Mutating a nanobody against a fibronectin type-III domain-containing protein

An isoleucine on a loop of the target is the meeting point for all three of the nanobody's binding loops, CDR1, CDR2 and CDR3. The target is a fibronectin type-III domain-containing protein from Flavobacteriaceae. Every structure and every change in binding described here is computed, and none is measured.

Target sequence: MKRWILCLSLLCFSCDDITEVEDISEETLVVLAPVNDAVVITNNLTFTWEGVEAAETYHLQIATPNFASAVQIVKDTTLNTTSFATTLNNNSYQWRVRAEKSGYHTTYTTQNFRVEE

Starting nanobody: QVQLVESGGGLVQAGGSLRLSCAASGAIDSIKFMTWFRQAPGKEREFVAAVRLSSGSTTYLPSVKGRFTISRDNAKNTVYLQMSSLKPEDTAVYYCGGEGVYFSTSKPYADYWGQGTQVTVSS

Predicted structure:
């Protein structure tokens, strides 16, 4: 039984810097428009973001009123462009987008907005 | 091109009132909202109030709701910020913004900015 070790401190805990997610998943996707907490006067919206260099696709979702308490996921789409246009009814929403490549992805970048046509 | 000119700033004692004005000129048909922001020394510029020019619909920063009133006079292309029950923490440069498509309550966004007017609330 030797273990008393204790594991020397670092080791037992250090089980973990291992599967660190430092590939594309550590990139941050930057959204351009609409910015957070926007109040938009048109039902025709274009969502835009900066491309992530290594990305193959982007996954975009729109929820009402938000993802945590979603009544509906209004859009759920995969794109190979950095913009998406759609028509939305007057309501409160969240939109989020992430970059994807070969099973890896960034975290979602999420914004609140409201449509008041 | 739209120009926004603020006026009405000054020094006032706590509990007092001030009315700010923002006059818009130029291609004013390109803006659908007018907004007020403020920036205290060492802080980021923050949203205060917005009015939709077509409907008069208003939105306020929660900490000023009930004390500040935004209003519009479309005949003069002017919006006002009536500030009441002023507190020392309301001390800031107040900026007028103009927006064509949307405004934000959490980001310092506007398509056009005024030059700012200083409001100082002494205790």
């Amino acid at each position: 039984m030797k273990r008393w070790i204790l594991c020397l401190s670092l080791l037992c805990f250090s089980c973990d810097d291992i599967t660190e997610v430092e590939d594309i998943s550590e990139e941050t996707l930057v959204v351009l428009a609409p910015v957070n907490d926007a109040v938009v006067i048109t039902n025709n919206l274009t969502f835009t973001w900066e491309g992530v260099e290594a990305a193959e696709t982007y996954h975009l979702q729109i929820a009402t009123p938000n993802f945590a308490s979603a009544v509906q996921i209004v859009k759920d789409t995969t794109l190979n462009t950095t913009s998406f246009a759609t028509t939305l009814n007057n309501n409160s929403y969240q939109w989020r987008v992430r970059a994807e490549k070969s099973g890896y992805h960034t975290t979602y970048t999420t914004q609140n907005f409201r449509v008041e046509e | 091109q739209v120009q926004l000119v603020e006026s009405g700033g000054g020094l006032v004692q706590a509990g007092g009132s001030l009315r700010l004005s923002c006059a818009a000129s130029g291609a004013i048909d390109s803006i659908k909202f007018m907004t007020w922001f403020r920036q205290a020394p060492g802080k980021e510029r923050e949203f205060v109030a917005a009015v939709r020019l077509s409907s008069g619909s208003t939105t306020y920063l929660p900490s000023v709701k009930g004390r500040f009133t935004i209003s519009r006079d479309n005949a003069k292309n002017t919006v006002y910020l009536q500030m009441s029950s002023l507190k020392p923490e309301d001390t800031a440069v107040y900026y007028c913004g103009g927006e064509g498509v949307y405004f934000s309550t959490s980001k310092p966004y506007a398509d056009y900015w005024g030059q700012g007017t200083q409001v100082t609330v002494s205790s």

Residues are numbered sequentially, without an antibody numbering scheme. Each design mutates the running best, initially the starting nanobody, and is compared with it.

1. Phe33Val/Arg52His changes CDR1 and CDR2 residues that both lie against target Ile41; Arg52 also hydrogen-bonds to the backbone of target Glu116. The calculation disfavors the pair, and no reliable complex emerges. Smaller side chains may leave Ile41 poorly covered, though neither mutation can be blamed individually.

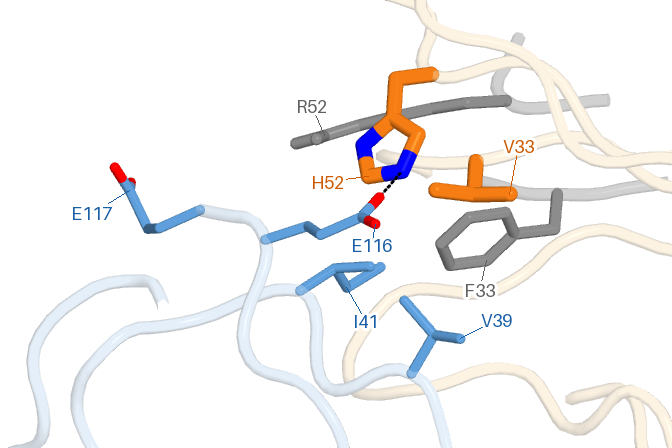
Phe33Val/Arg52His near target Ile41 and Glu116, with old side chains gray, new ones orange and target residues blue. These views use one predicted model apiece and draw its polar contacts as dashes; the text goes by what most predictions agree on, which may be fewer bonds.

2. Ser104Ala removes a CDR3 hydroxyl that hydrogen-bonds to the backbone of target Asn36. This design is strongly disfavored, and its placement on the target becomes uncertain. Since alanine differs only by that hydroxyl, the bond probably helps anchor the loop.

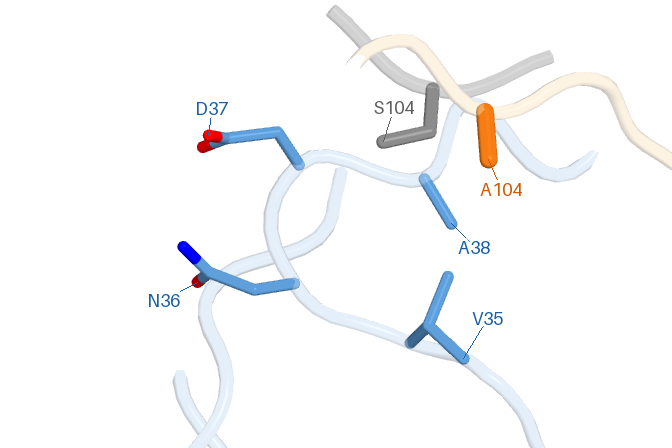
Ser104Ala beside target residues Val35 to Ala38.

3. Ser104Tyr/Ser106Asn replaces both CDR3 serines that bond to the target's Asn36 backbone; Ser106 also touches and bonds to target Asp37. The calculation is about indifferent, so the running best stays. Tyr104 lies against target Val35, Asp37 and Ala38, while Asn106 retains the Asp37 contacts. Binder Tyr102 trades target Val35 and Ala38 for Ala33 and Thr46, and binder Thr105 loses its backbone bond to Asp37. Gains and losses may cancel.

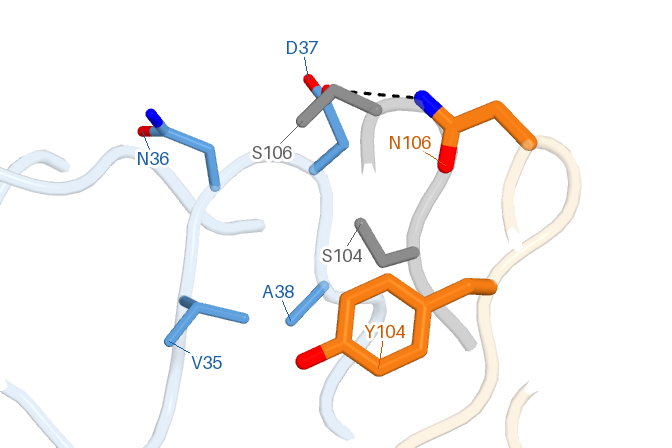
Ser104Tyr/Ser106Asn beside target residues Val35 to Ala38.

4. Thr59Ile alters a CDR2 residue with no consistent target contact. It is strongly disfavored by the calculation, which yields no dependable binding mode. The contacts do not explain why.

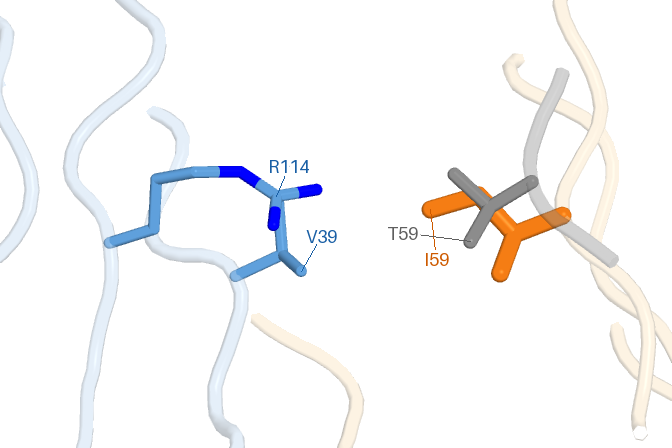
Thr59Ile near target Val39 and Arg114.

5. Tyr102Met changes the CDR3 residue resting on target Pro34, Val35, Ala38 and Val40. The calculation favors it, and it becomes the running best. Methionine covers the same residues, and binder Lys107 now reaches target Asn36. A flexible, nonpolar chain may fit this hydrophobic patch better than a rigid ring.

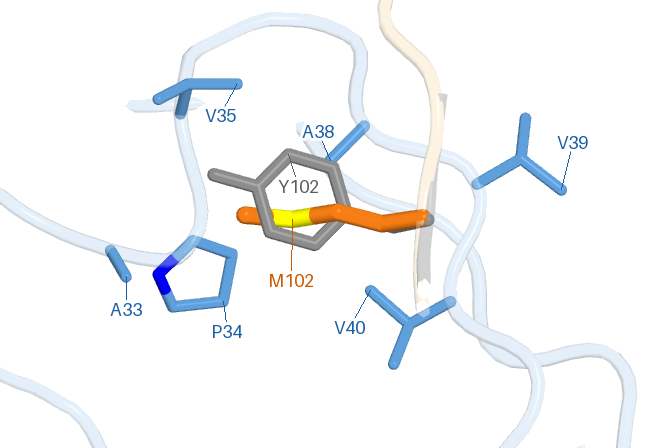
Tyr102Met with target Pro34, Val35, Ala38 and Val40.

6. Arg52Ile replaces the CDR2 arginine that touches target Ile41 and bonds to the Glu116 backbone. This mutation is favored and carried forward. Ile52 gives up that bond but sits against both residues. New hydrogen bonds join binder Ser57 to target Glu116 and binder Thr59 to target Arg114, and binder Val101 meets target Thr42. The compact hydrophobic side chain probably lets CDR2 settle closer.

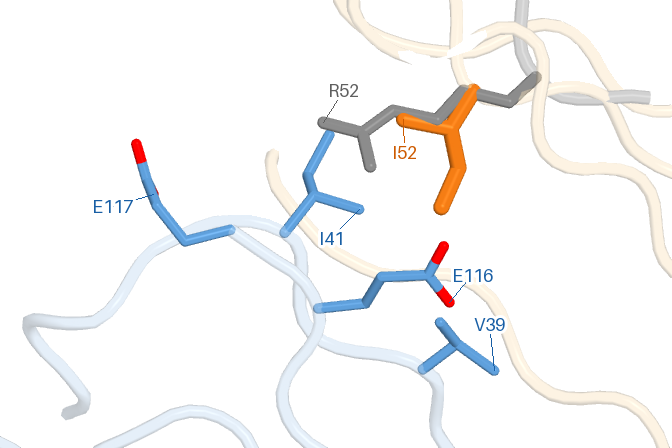
Arg52Ile near target Ile41 and Glu116.

7. Phe103Tyr/Ser104Glu changes neighbors in CDR3: Phe103 lies against target Val39 and shares a backbone bond with it, while Ser104 bonds to target Asn36. The calculation strongly disfavors the combination and cannot place it with confidence. Losing the serine hydroxyl and bringing a negative charge near target Asp37 could both hurt, but the tyrosine's share is unknown.

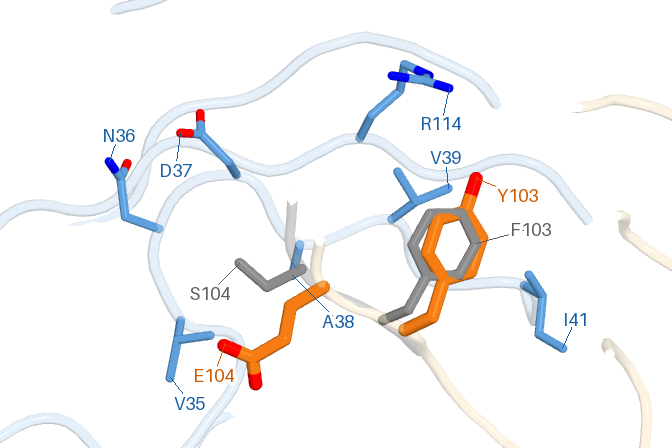
Phe103Tyr/Ser104Glu near target Asn36, Asp37 and Val39.

8. Pro108Ala replaces a CDR3 proline that has no lasting contact with the target. The result is neither favored nor disfavored, and the mutation is not kept. Alanine makes no steady contact either, and the loop apparently does not need proline's rigidity here.

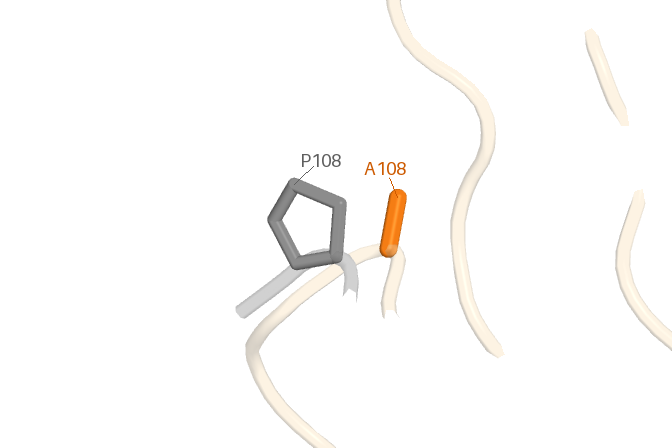
Pro108Ala, with no target residue close enough to be drawn.

9. Ser104Leu puts a branched hydrocarbon in place of the serine bonded to target Asn36. It is heavily disfavored, with no trustworthy model of the complex. Like alanine, leucine cannot make the side-chain hydrogen bond, and its added bulk does not appear to compensate.

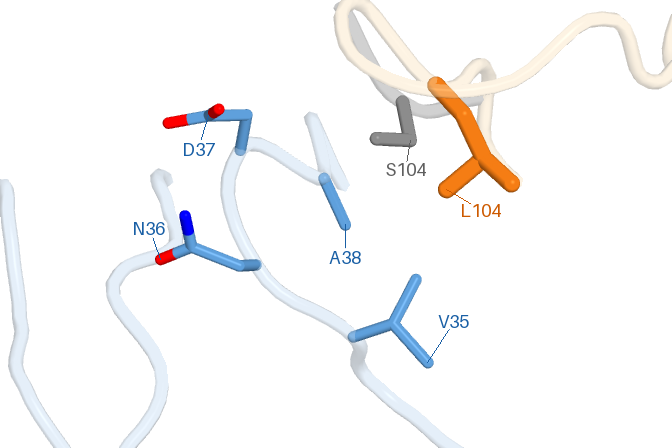
Ser104Leu beside target residues Val35 to Ala38.

10. Phe33Leu/Ser104Tyr changes the CDR1 ring on target Ile41 and the CDR3 hydroxyl at target Asn36. Together they are strongly disfavored, and the nanobody's position is again uncertain. Separate parts of the interface are disturbed at once, so either mutation, or both, could be responsible.

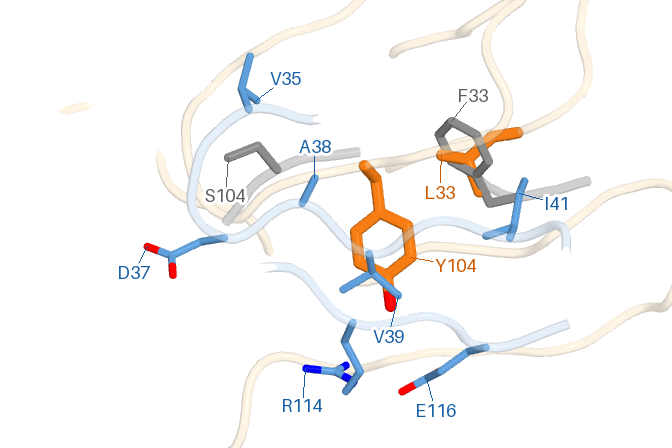
Phe33Leu/Ser104Tyr near target Val35, Asp37, Ala38 and Ile41.

11. Ser106Glu/Tyr109Leu replaces the CDR3 serine bonded to target Asn36 and Asp37, along with a tyrosine that grazes target Val35. The calculation disfavors this design by a wide margin. Leu109 still only brushes Val35, but Glu106 places a negative charge beside Asp37. Binder Ser104, Thr105 and Thr59 lose their bonds to target Asn36, Asp37 and Arg114, respectively. Repulsion is a plausible contributor, although the pair does not isolate it.

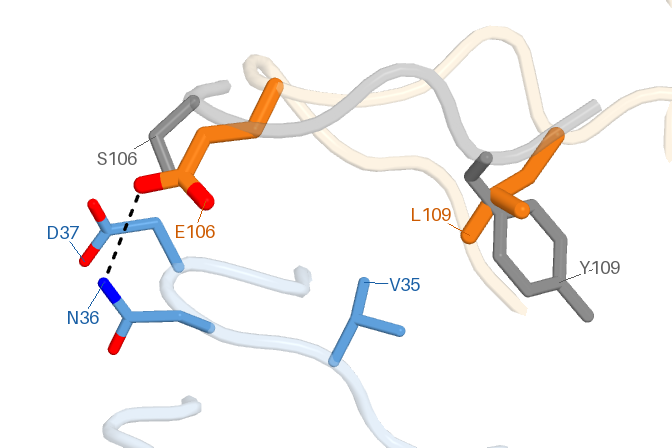
Ser106Glu/Tyr109Leu near target Val35, Asn36 and Asp37.

12. Thr105Val changes a CDR3 residue that bonds to the backbone of target Asp37 through both its own backbone and its hydroxyl. The swap is disfavored. Valine keeps the backbone bond and touches Asp37, but the hydroxyl bond is gone and binder Lys107 leaves target Val35. A methyl of similar size seems to offer too little in exchange.

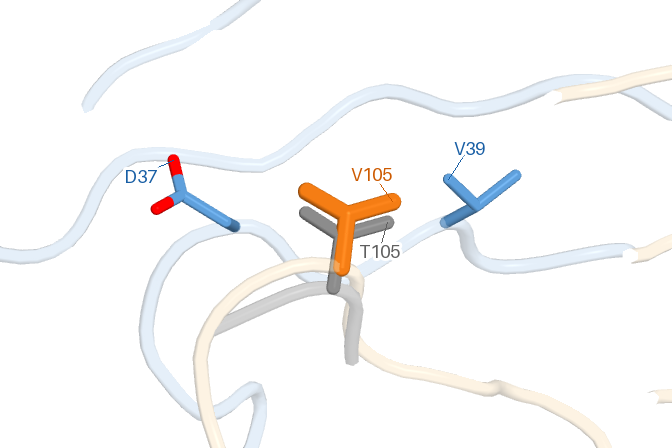
Thr105Val near target Asp37 and Val39.

13. Phe33Trp enlarges the CDR1 ring that rests on target Ile41. The calculation strongly disfavors it. Tryptophan makes only glancing contact with Ile41, and binder Lys107 loses target Val35. The larger ring probably cannot sit where phenylalanine does.

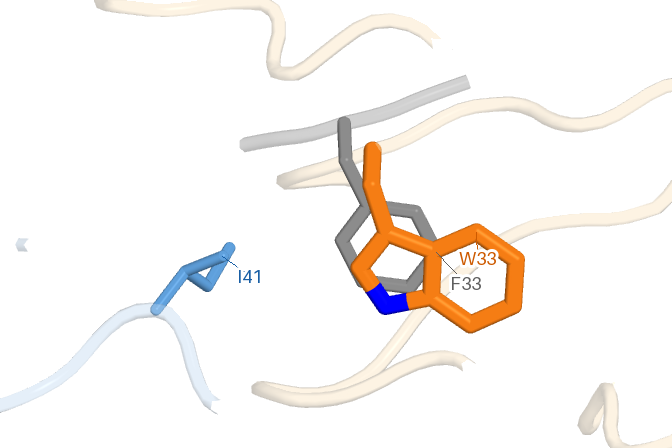
Phe33Trp beside target Ile41.

14. Glu99Gly removes a CDR3 side chain with no steady target contact. Favored by the calculation, it becomes the running best. Glycine makes no steady contact either, and binder Val101 loses target Thr42, so the contacts do not account for the gain. Added loop freedom, or less negative charge facing an acidic target, might contribute.

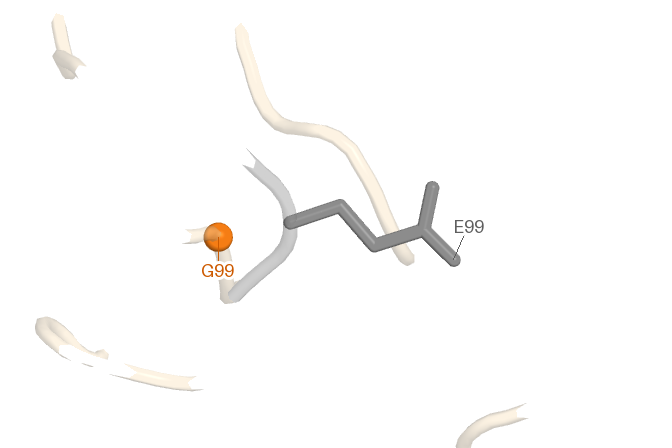
Glu99Gly, with no target residue close enough to be drawn.

15. Ser106Gln lengthens the CDR3 side chain that bonds to target Asn36 and Asp37. It is strongly disfavored. Glutamine still touches Asp37 but makes neither hydrogen bond, and binder Ser104 and Thr105 lose their bonds to the same target loop. Because glutamine is uncharged and the shorter asparagine was tolerated in design 3, length may matter here even without repulsion.

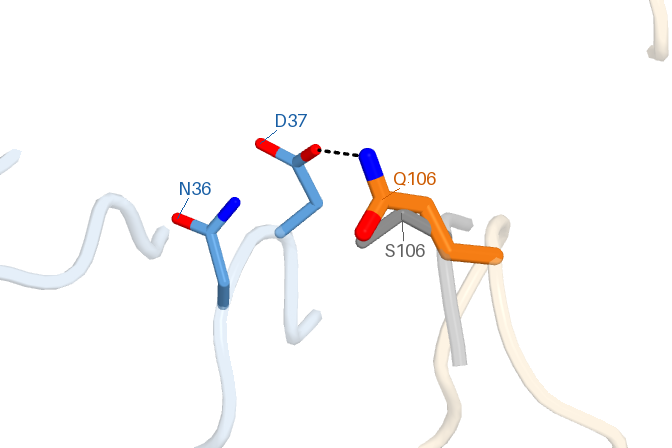
Ser106Gln near target Asn36 and Asp37.

16. Met34Val/Thr105Leu pairs a CDR1 position lacking steady target contact with the CDR3 residue whose backbone bonds to target Asp37. The calculation favors the pair, and both mutations are carried forward. Binder Val34 stays out of the interface, while Leu105 keeps the backbone bond and reaches target Val39. Leucine may gain a hydrophobic contact that the shorter valine of design 12 missed, but an indirect effect of Met34Val cannot be excluded.

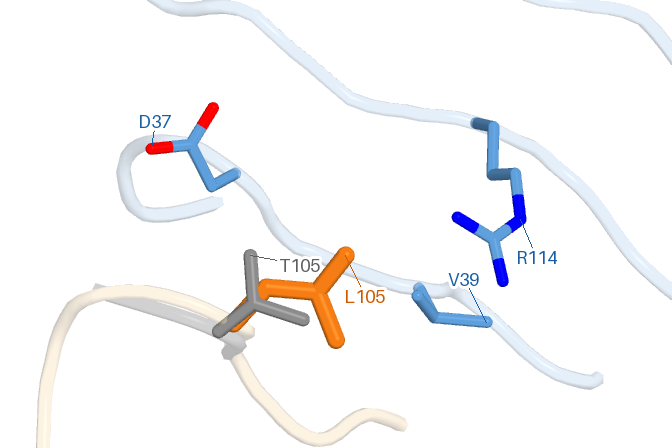
Thr105Leu near target Asp37, Val39 and Arg114.

17. Ser104Tyr, this time alone, replaces the serine bonded to target Asn36. The design is strongly disfavored by the calculation. Tyrosine bonds to the target's Val35 backbone and lies against Val35, Asp37 and Ala38, while binder Phe103 gains target Ile41. However, binder Ser106, Leu105 and Thr59 lose their bonds to target Asn36, Asp37 and Arg114, respectively. The ring probably displaces the loop at a cost that design 3, with Asn106 and a different background, somehow offset.

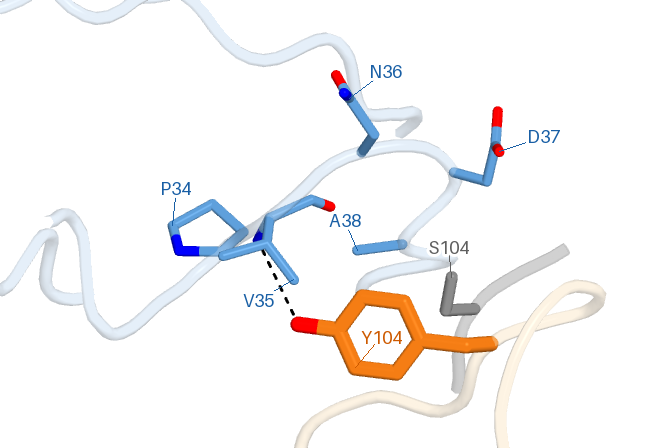
Ser104Tyr beside target residues Pro34 to Ala38.

Design 16 is the best overall, carrying Met34Val/Arg52Ile/Glu99Gly/Tyr102Met/Thr105Leu. The calculation strongly favors it over the starting nanobody and models its interface with confidence.

Final nanobody: QVQLVESGGGLVQAGGSLRLSCAASGAIDSIKFVTWFRQAPGKEREFVAAVILSSGSTTYLPSVKGRFTISRDNAKNTVYLQMSSLKPEDTAVYYCGGGGVMFSLSKPYADYWGQGTQVTVSS

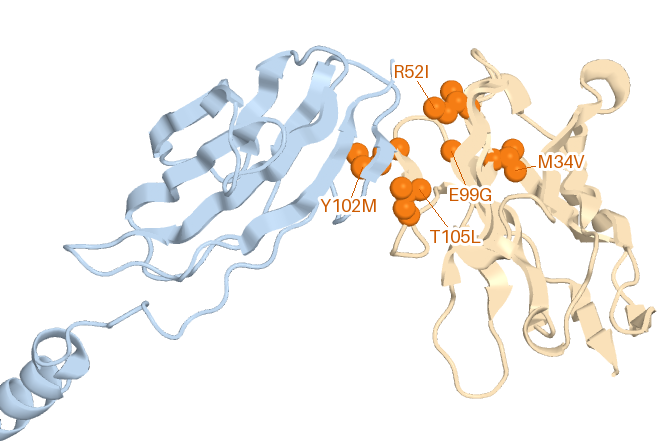
The final complex, with the target pale blue, the nanobody pale orange and side chains that differ from the start as orange spheres.

The predictions favor a CDR3 that runs along the target's edge, with the backbones of binder residues 101, 103 and 105 bonded to target Ile41, Val39 and Asp37. Serines at binder positions 104 and 106 suit the target's Asn36–Asp37 turn, where small hydrogen-bonding groups fit.

Around these bonds, the predictions favor well-fitted hydrophobic side chains: binder Phe33 and Ile52 on target Ile41, Met102 on target Pro34 and Val40, and Phe103 and probably Leu105 on target Val39. Binder Ser57 and Thr59 supply hydroxyls for target Glu116 and Arg114, and glycine is preferred to glutamate at binder position 99. The changes to avoid, on these calculations, are replacing Ser104 alone, lengthening residue 106 to glutamine or glutamate, bringing negative charge near target Asp37, enlarging Phe33, and putting isoleucine at 59 or valine at 105.